Designing a minibinder for a Bacillaceae isochorismatase

The target is an isochorismatase from Bacillaceae, and the sequence shown may be one domain of it. The site combines a helix carrying both hydrophobic and acidic side chains with the chain's C-terminal stretch.

Target sequence: MSKSALVIIDVQNAMFDEGVYNGEQLLEELQMLIVTARESSVPIFHVQHNEAPGESLENGSVGWEIRQEITPKGQDVVIQKTTPDAFYRTNFLDELMRYEVEHLLVTGIQTEVCVDTTMRSAFNHGYKVSLVSDAHSTFDNEILTADKIIAHHNQTLRFFGKVIKRNECTF

Starting binder, 81 residues: RRRFRRGRGGLDDLEEDALEEARRPFFRIRDAAIRQYLRVFAETGDEAVLEALAAFLRALHAELKAVEDGIRREFEELRRQ

Co-folded model of the target and the binder:
Amino acid sequence: MSKSALVIIDVQNAMFDEGVYNGEQLLEELQMLIVTARESSVPIFHVQHNEAPGESLENGSVGWEIRQEITPKGQDVVIQKTTPDAFYRTNFLDELMRYEVEHLLVTGIQTEVCVDTTMRSAFNHGYKVSLVSDAHSTFDNEILTADKIIAHHNQTLRFFGKVIKRNECTF
Amino acid sequence: RRRFRRGRGGLDDLEEDALEEARRPFFRIRDAAIRQYLRVFAETGDEAVLEALAAFLRALHAELKAVEDGIRREFEELRRQ
């Protein structure tokens, strides 16, 4: 029996203020996952990104706060990071080990940055990883629209784990 | 996407297909319930709504588990033959 964890990466106010693609739908999918994770006693890990003073994700700012629709609750774990890799110079590995986690369901923002980096890092640390295909998002850039970035990564990241729709996830 | 078929793997694939089929109606009910209860909670702020949702989902999960266990037992018996 594989012990799973739900990992929610960087779902913070500033991302929504900046107009993350399909932000309302993303929050709905995350709320669905949180409810099902709690019902199944699956631990929830929020990863929260921190930036220098004056930046939109400055520690303690309104922009830095995790979205109120998915506010961490008592047993939830909050991991503070400063790079795209949730493992790099954080306590993420220690907390995952404390909960005896073997499998990560990865969600959040940005698809091609923190989600991508953390999924690959988790794979290299020996975790089974599932990307929830409709529970991560990003922004348009000068090369690709957000929807194409998302679709591309749902294909490419299959090298590192499973890619599963939210409504097909089991805990 | 096509699946590879193999000897013993054939029953493993059939079992997986049966489990996935059994889960779909439960997942539809689960999703509908979560959406309904969260909408009511957003309108009322009443934490009792979330407690009722949790109780509903526990009962639904227990029903699904019983169905899954039955399917697994059927395939265990088939593998013994």

All structures and binding effects here are computed, not measured.

At the start, the binder's first helix sets Asp31, Ile34 and Arg35 against target Met32, and Asp31 forms a salt bridge with target Arg166. Its second helix rests Leu57 and His61 on target Glu39. Each round mutates the running best, and residues belong to the binder unless marked as the target's.

1. Would you expect Glu20Thr + Phe27Asn + Ala59Pro to loosen this binder's hold on the target? Prediction: No, it tightens it. On the first helix, Phe27 lies against target Glu168 and Thr170, whereas Asn27 hydrogen-bonds to the backbone of target Asn167. Arg30 also gains a hydrogen bond to the backbone of target Cys169. Thr20 only grazes target Glu168, and position 59 has no lasting contact either way. Exposed backbone may suit a small polar partner better than a ring, though no mutation is tested alone. All three carry forward.

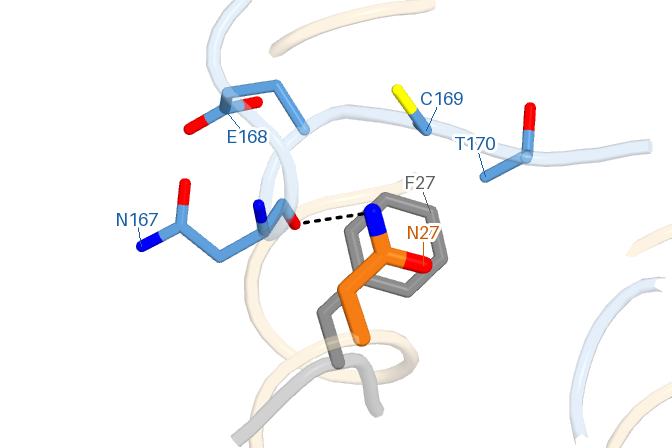
Phe27Asn, with the old side chain in gray, the new one in orange, and target Asn167, Glu168, Cys169 and Thr170 in blue. Dashes in these pictures mark polar contacts in a single prediction; the text goes by what most predictions agree on, which may be fewer bonds.

2. Does Arg58Glu + His61Met + Leu64Phe undermine what the running best already does well? Prediction: Yes, it undermines it. On the second helix, position 58 loses its backbone hydrogen bond to target Glu39, and position 64 its faint contact with target Thr170. Met61 settles against target Glu39 and Leu53 against target Val35, but Arg30 lets go of target Thr36 and Cys169. The new packing seems a poor trade for those contacts, and the mutations are dropped.

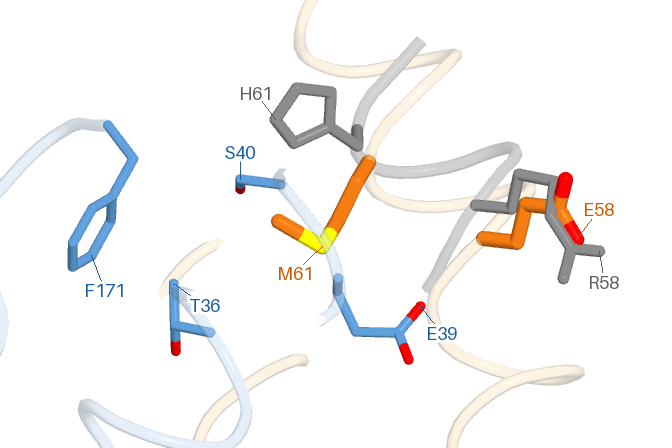
His61Met + Arg58Glu, with target Thr36, Glu39, Ser40 and Phe171.

3. Would Glu16Ile + Arg24Tyr tighten or loosen the grip on the target? Prediction: Loosen it, by a lot. In the running best, these first-helix residues form salt bridges, Glu16 with target Lys162 and Arg24 with target Glu168. The variant cannot be placed reliably on the target. Losing both charges is a plausible cause, and the running best stays.

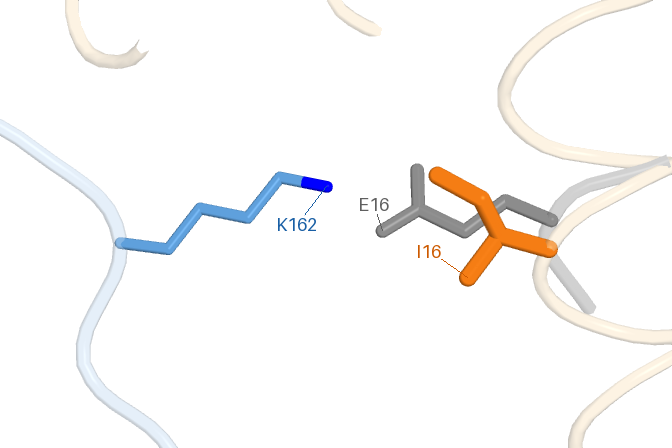
Glu16Ile beside target Lys162, with the variant laid onto the earlier design's pose.

4. Is the Glu16Asp variant a gain or a loss for binding, in your view? Prediction: Seemingly neither; a wash. The shorter acid keeps the salt bridge with target Lys162, and Arg23 picks up a hydrogen bond to target Thr170. Either acid appears to serve in this setting, and Glu16 remains.

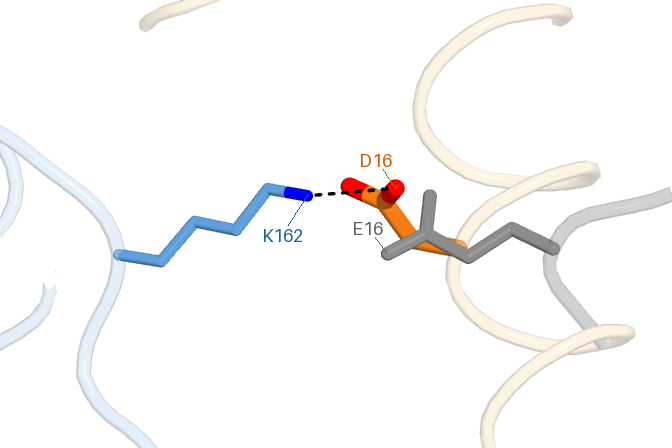
Glu16Asp beside target Lys162.

5. Would you expect Arg30Ala to loosen the binder's hold? Prediction: Yes, it loosens sharply. Arg30 reaches from the first helix to lie against target Thr36 and hydrogen-bond to the backbone of target Asn167 and Cys169. Alanine has neither the reach nor the side-chain donors, and the variant has no dependable modelled position. Those contacts apparently outweigh any repulsion from nearby target Arg166, so Arg30 stays.

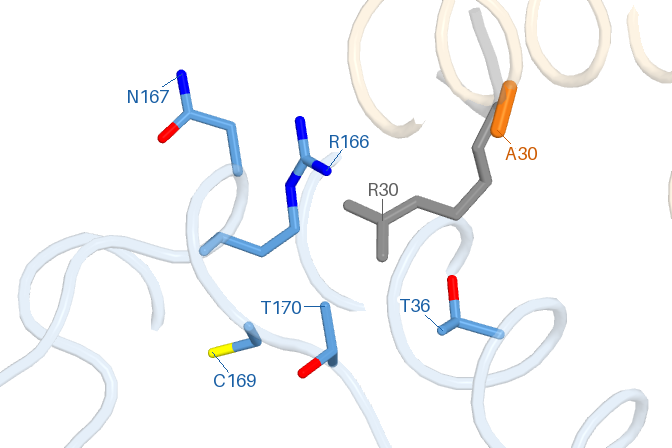
Arg30Ala laid onto the earlier design's pose, with target Thr36, Arg166, Asn167, Cys169 and Thr170.

6. Does Asn27Asp + Leu64Glu undermine the running best? Prediction: Yes, severely. Where the variant sits is uncertain. Aspartate lacks the amide donor that Asn27 probably offers the backbone of target Asn167, while Glu64 puts a charge where leucine brushes target Thr170. Either could be responsible, and neither is kept.

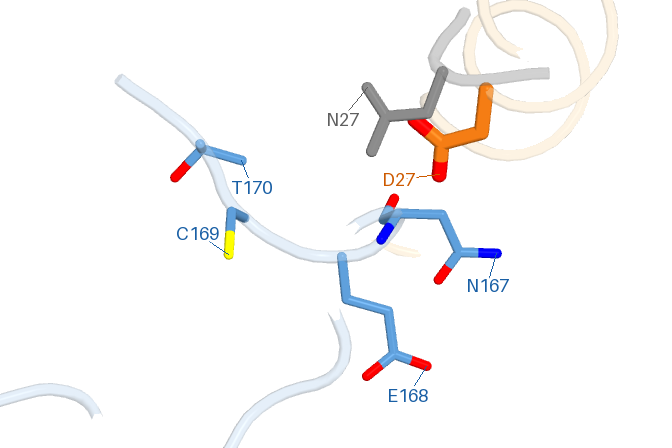
Asn27Asp, with target Asn167, Glu168, Cys169 and Thr170.

7. Would Ala54Gly + His61Arg tighten or loosen the grip? Prediction: Tighten it. His61 only skims target Ser40 and Phe171, whereas Arg61 presses against that serine and hydrogen-bonds to the backbone of target Glu39. Position 54 grazes the same glutamate before and after. Arginine's reach and donors are the likelier explanation, but the mutations are not separated. Both join the running best.

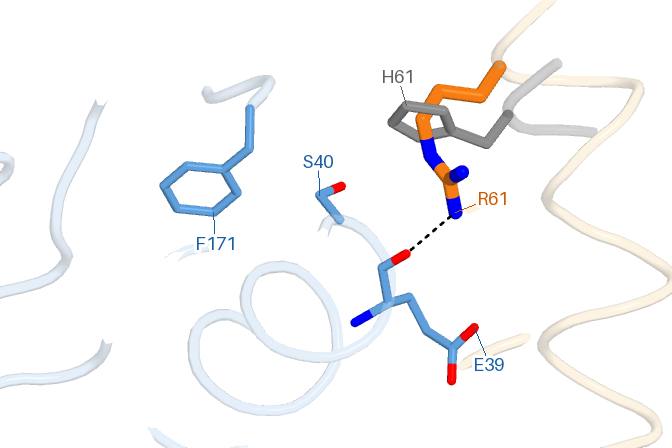
His61Arg, with target Glu39, Ser40 and Phe171.

8. Would you call Arg6Ala + Arg23His + Gly54Ala a gain or a loss for binding? Prediction: Seemingly a loss. Loop position 6 gives up a light touch on target Lys162, while positions 23 and 54 keep their contacts with target Thr170 and Glu39, respectively. Elsewhere, hydrogen bonds disappear from Arg30 to the backbone of target Asn167 and from Arg61 to that of target Glu39. The harm may therefore be indirect, and the set is discarded.

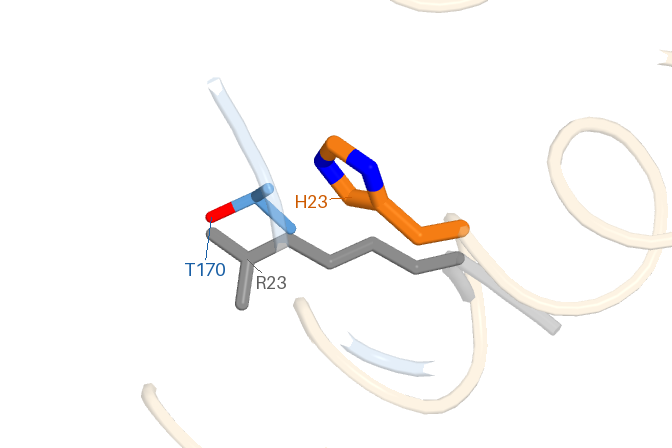
Arg23His beside target Thr170.

9. Would you expect Phe4Met to loosen the hold? Prediction: No, the hold is about the same. Phe4, in the N-terminal loop, leans on target Phe159, while Met4 finds no regular partner. That aromatic contact seems to contribute little. The running best keeps Phe4.

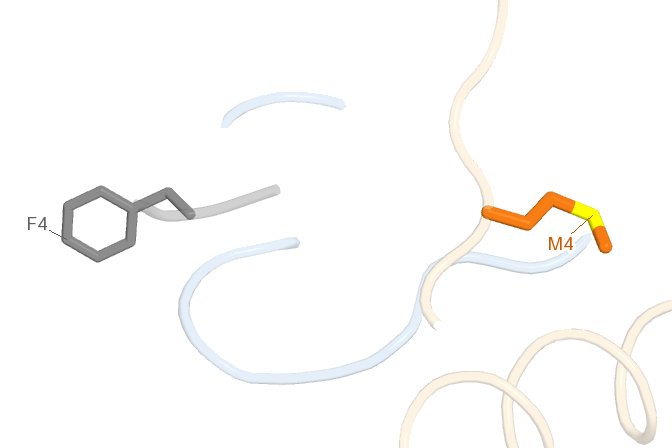
Phe4Met, with the old binder laid onto the new pose and no target residue close enough to draw.

10. Does Phe41Val undermine what the running best does well? Prediction: No, it builds on it. Neither side chain at this first-helix position makes sustained contact with the target. Elsewhere, Phe26 now rests on target Thr170, Asn27 hydrogen-bonds to that threonine, and Glu47 forms a salt bridge with target Lys73, although Arg61 loses its bond to the backbone of target Glu39. A smaller residue might let the helices settle differently, but the contacts do not establish how. Val41 carries forward.

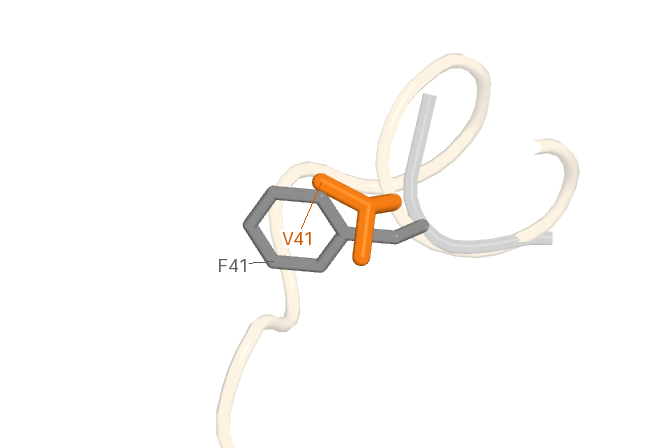
Phe41Val, with no target residue close enough to draw.

11. With Val41 in place, would Phe4Met tighten or loosen the grip? Prediction: Neither, likely. This time methionine takes over the ring's packing against target Phe159. The outcome is similar with or without that contact, again suggesting a minor role, and Phe4 stays.

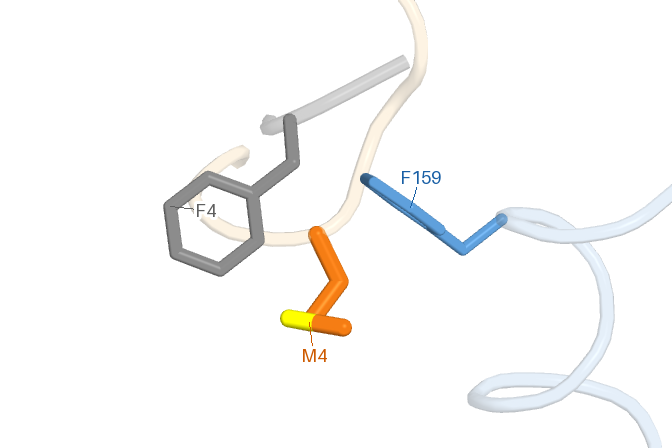
Phe4Met beside target Phe159, with the old binder laid onto the new pose.

12. Is Asp31Asn + Arg61Met a gain or a loss for binding? Prediction: Seemingly a large loss. Asp31's salt bridge with target Arg166 becomes a hydrogen bond, and Asn31 engages target Asn167 instead of target Met32. Met61 loses everything Arg61 now provides: a salt bridge with target Glu39 and hydrogen bonds to target Ser40 and the backbone of target Phe171. Arg24, Phe26 and Asn27 also lose contacts. Neutral side chains seem poor substitutes for these charges, and both mutations are rejected.

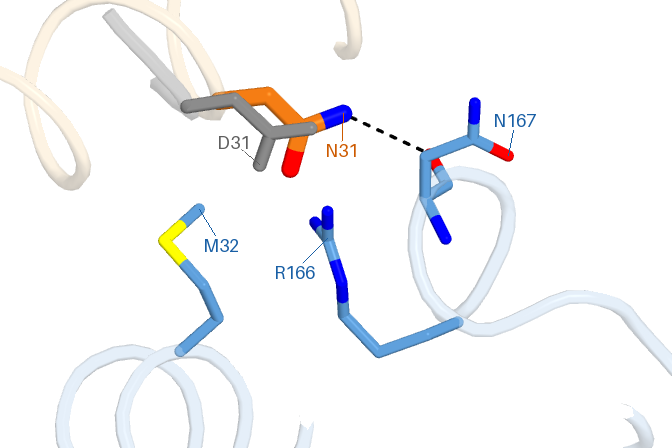
Asp31Asn, with target Met32, Arg166 and Asn167.

13. Would you expect Arg5Gln + Glu16Met + Arg23Met to loosen the hold? Prediction: Yes, it loosens greatly. Met16 lies against target Lys162 and Ile164 but cannot form the salt bridge. Met23 still meets target Thr170, and loop position 5 remains unengaged. Arg24 loses its bridge to target Glu168, while Phe26's packing and Asn27's hydrogen bond at target Thr170 vanish. As in round 3, removing the acid at position 16 is a suspect without being isolated. The running best stands.

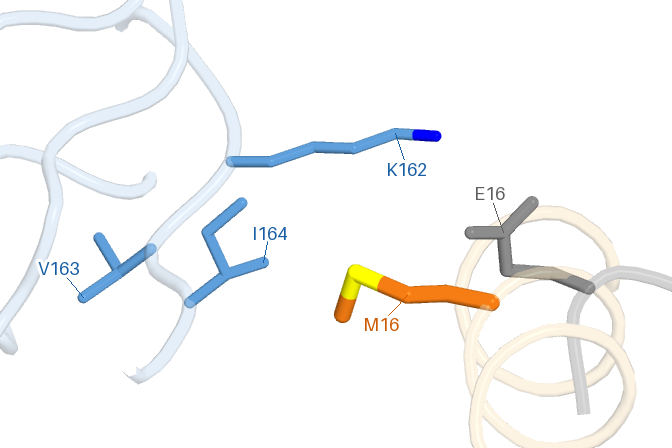
Glu16Met, with target Lys162, Val163 and Ile164.

14. Does Asp31Ser undermine the running best? Prediction: Yes, badly. Serine hydrogen-bonds to target Arg166 but gives up the salt bridge and the contact with target Met32. Phe26 and Asn27 again lose their interactions with target Thr170. Together with round 12, this single mutation suggests that a neutral hydrogen bond cannot replace the charge here. Asp31 stays.

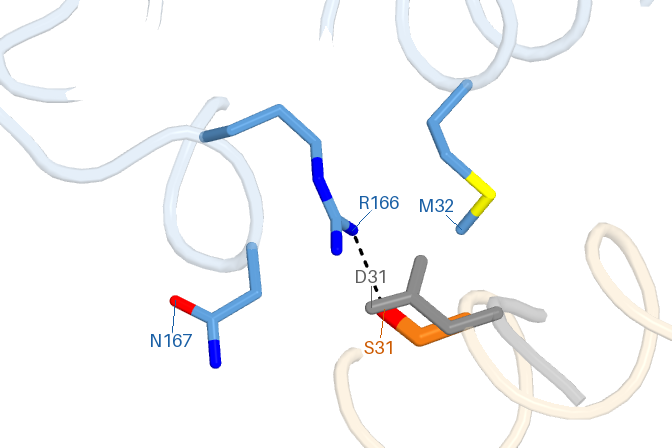
Asp31Ser, with target Met32, Arg166 and Asn167.

15. Would Arg1Lys + Glu16Asp + Arg30Ala tighten or loosen the grip? Prediction: Loosen it, by a wide margin. Lys1 loses a glancing contact with target Phe159, Asp16 only brushes target Lys162, and Ala30 abandons target Thr36 and Cys169. Phe26, Asn27 and Arg61 also lose contacts with the target's tail. Rounds 4 and 5 point to Arg30Ala as the main cause, though the missing salt bridge at position 16 may add to it. None is kept.

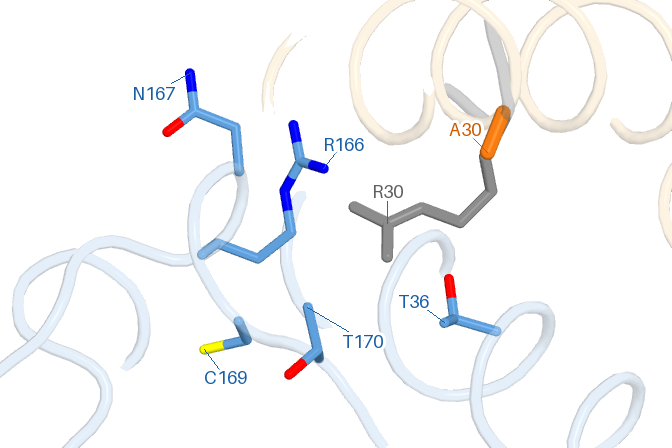
Arg30Ala, with target Thr36, Arg166, Asn167, Cys169 and Thr170.

The overall best is the round 10 design, which carries Glu20Thr + Phe27Asn + Phe41Val + Ala54Gly + Ala59Pro + His61Arg and is predicted to bind far better than the start.

Final sequence: RRRFRRGRGGLDDLEEDALTEARRPFNRIRDAAIRQYLRVVAETGDEAVLEALGAFLRPLRAELKAVEDGIRREFEELRRQ

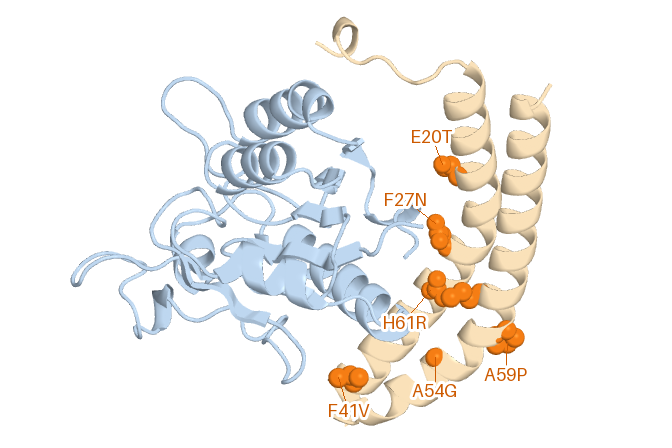
The final complex, with the target in pale blue, the binder in pale orange, and side chains that differ from the start as orange spheres.

What does this target want from a binder? The predictions favor hydrogen-bond donors facing its C-terminal backbone: Asn27 for target Asn167, Arg30 for target Cys169 and Arg61 for target Phe171. They also favor opposite charges, pairing Asp31 with target Arg166, an acid at position 16 with target Lys162, Arg24 with target Glu168 and Arg61 with target Glu39. The evidence is clearest for Arg30 and Asp31, each mutated alone.

Ile34, Tyr37 and Leu38 cover the hydrophobic patch around target Met32 and Val35 in the model, although no round tests them. Away from direct contact, valine is favored over phenylalanine at position 41, while position 4 accepts phenylalanine or methionine. The predictions argue against truncating Arg30, neutralizing Asp31, placing acids at positions 27 and 64 together, or trading salt bridges for hydrophobic packing.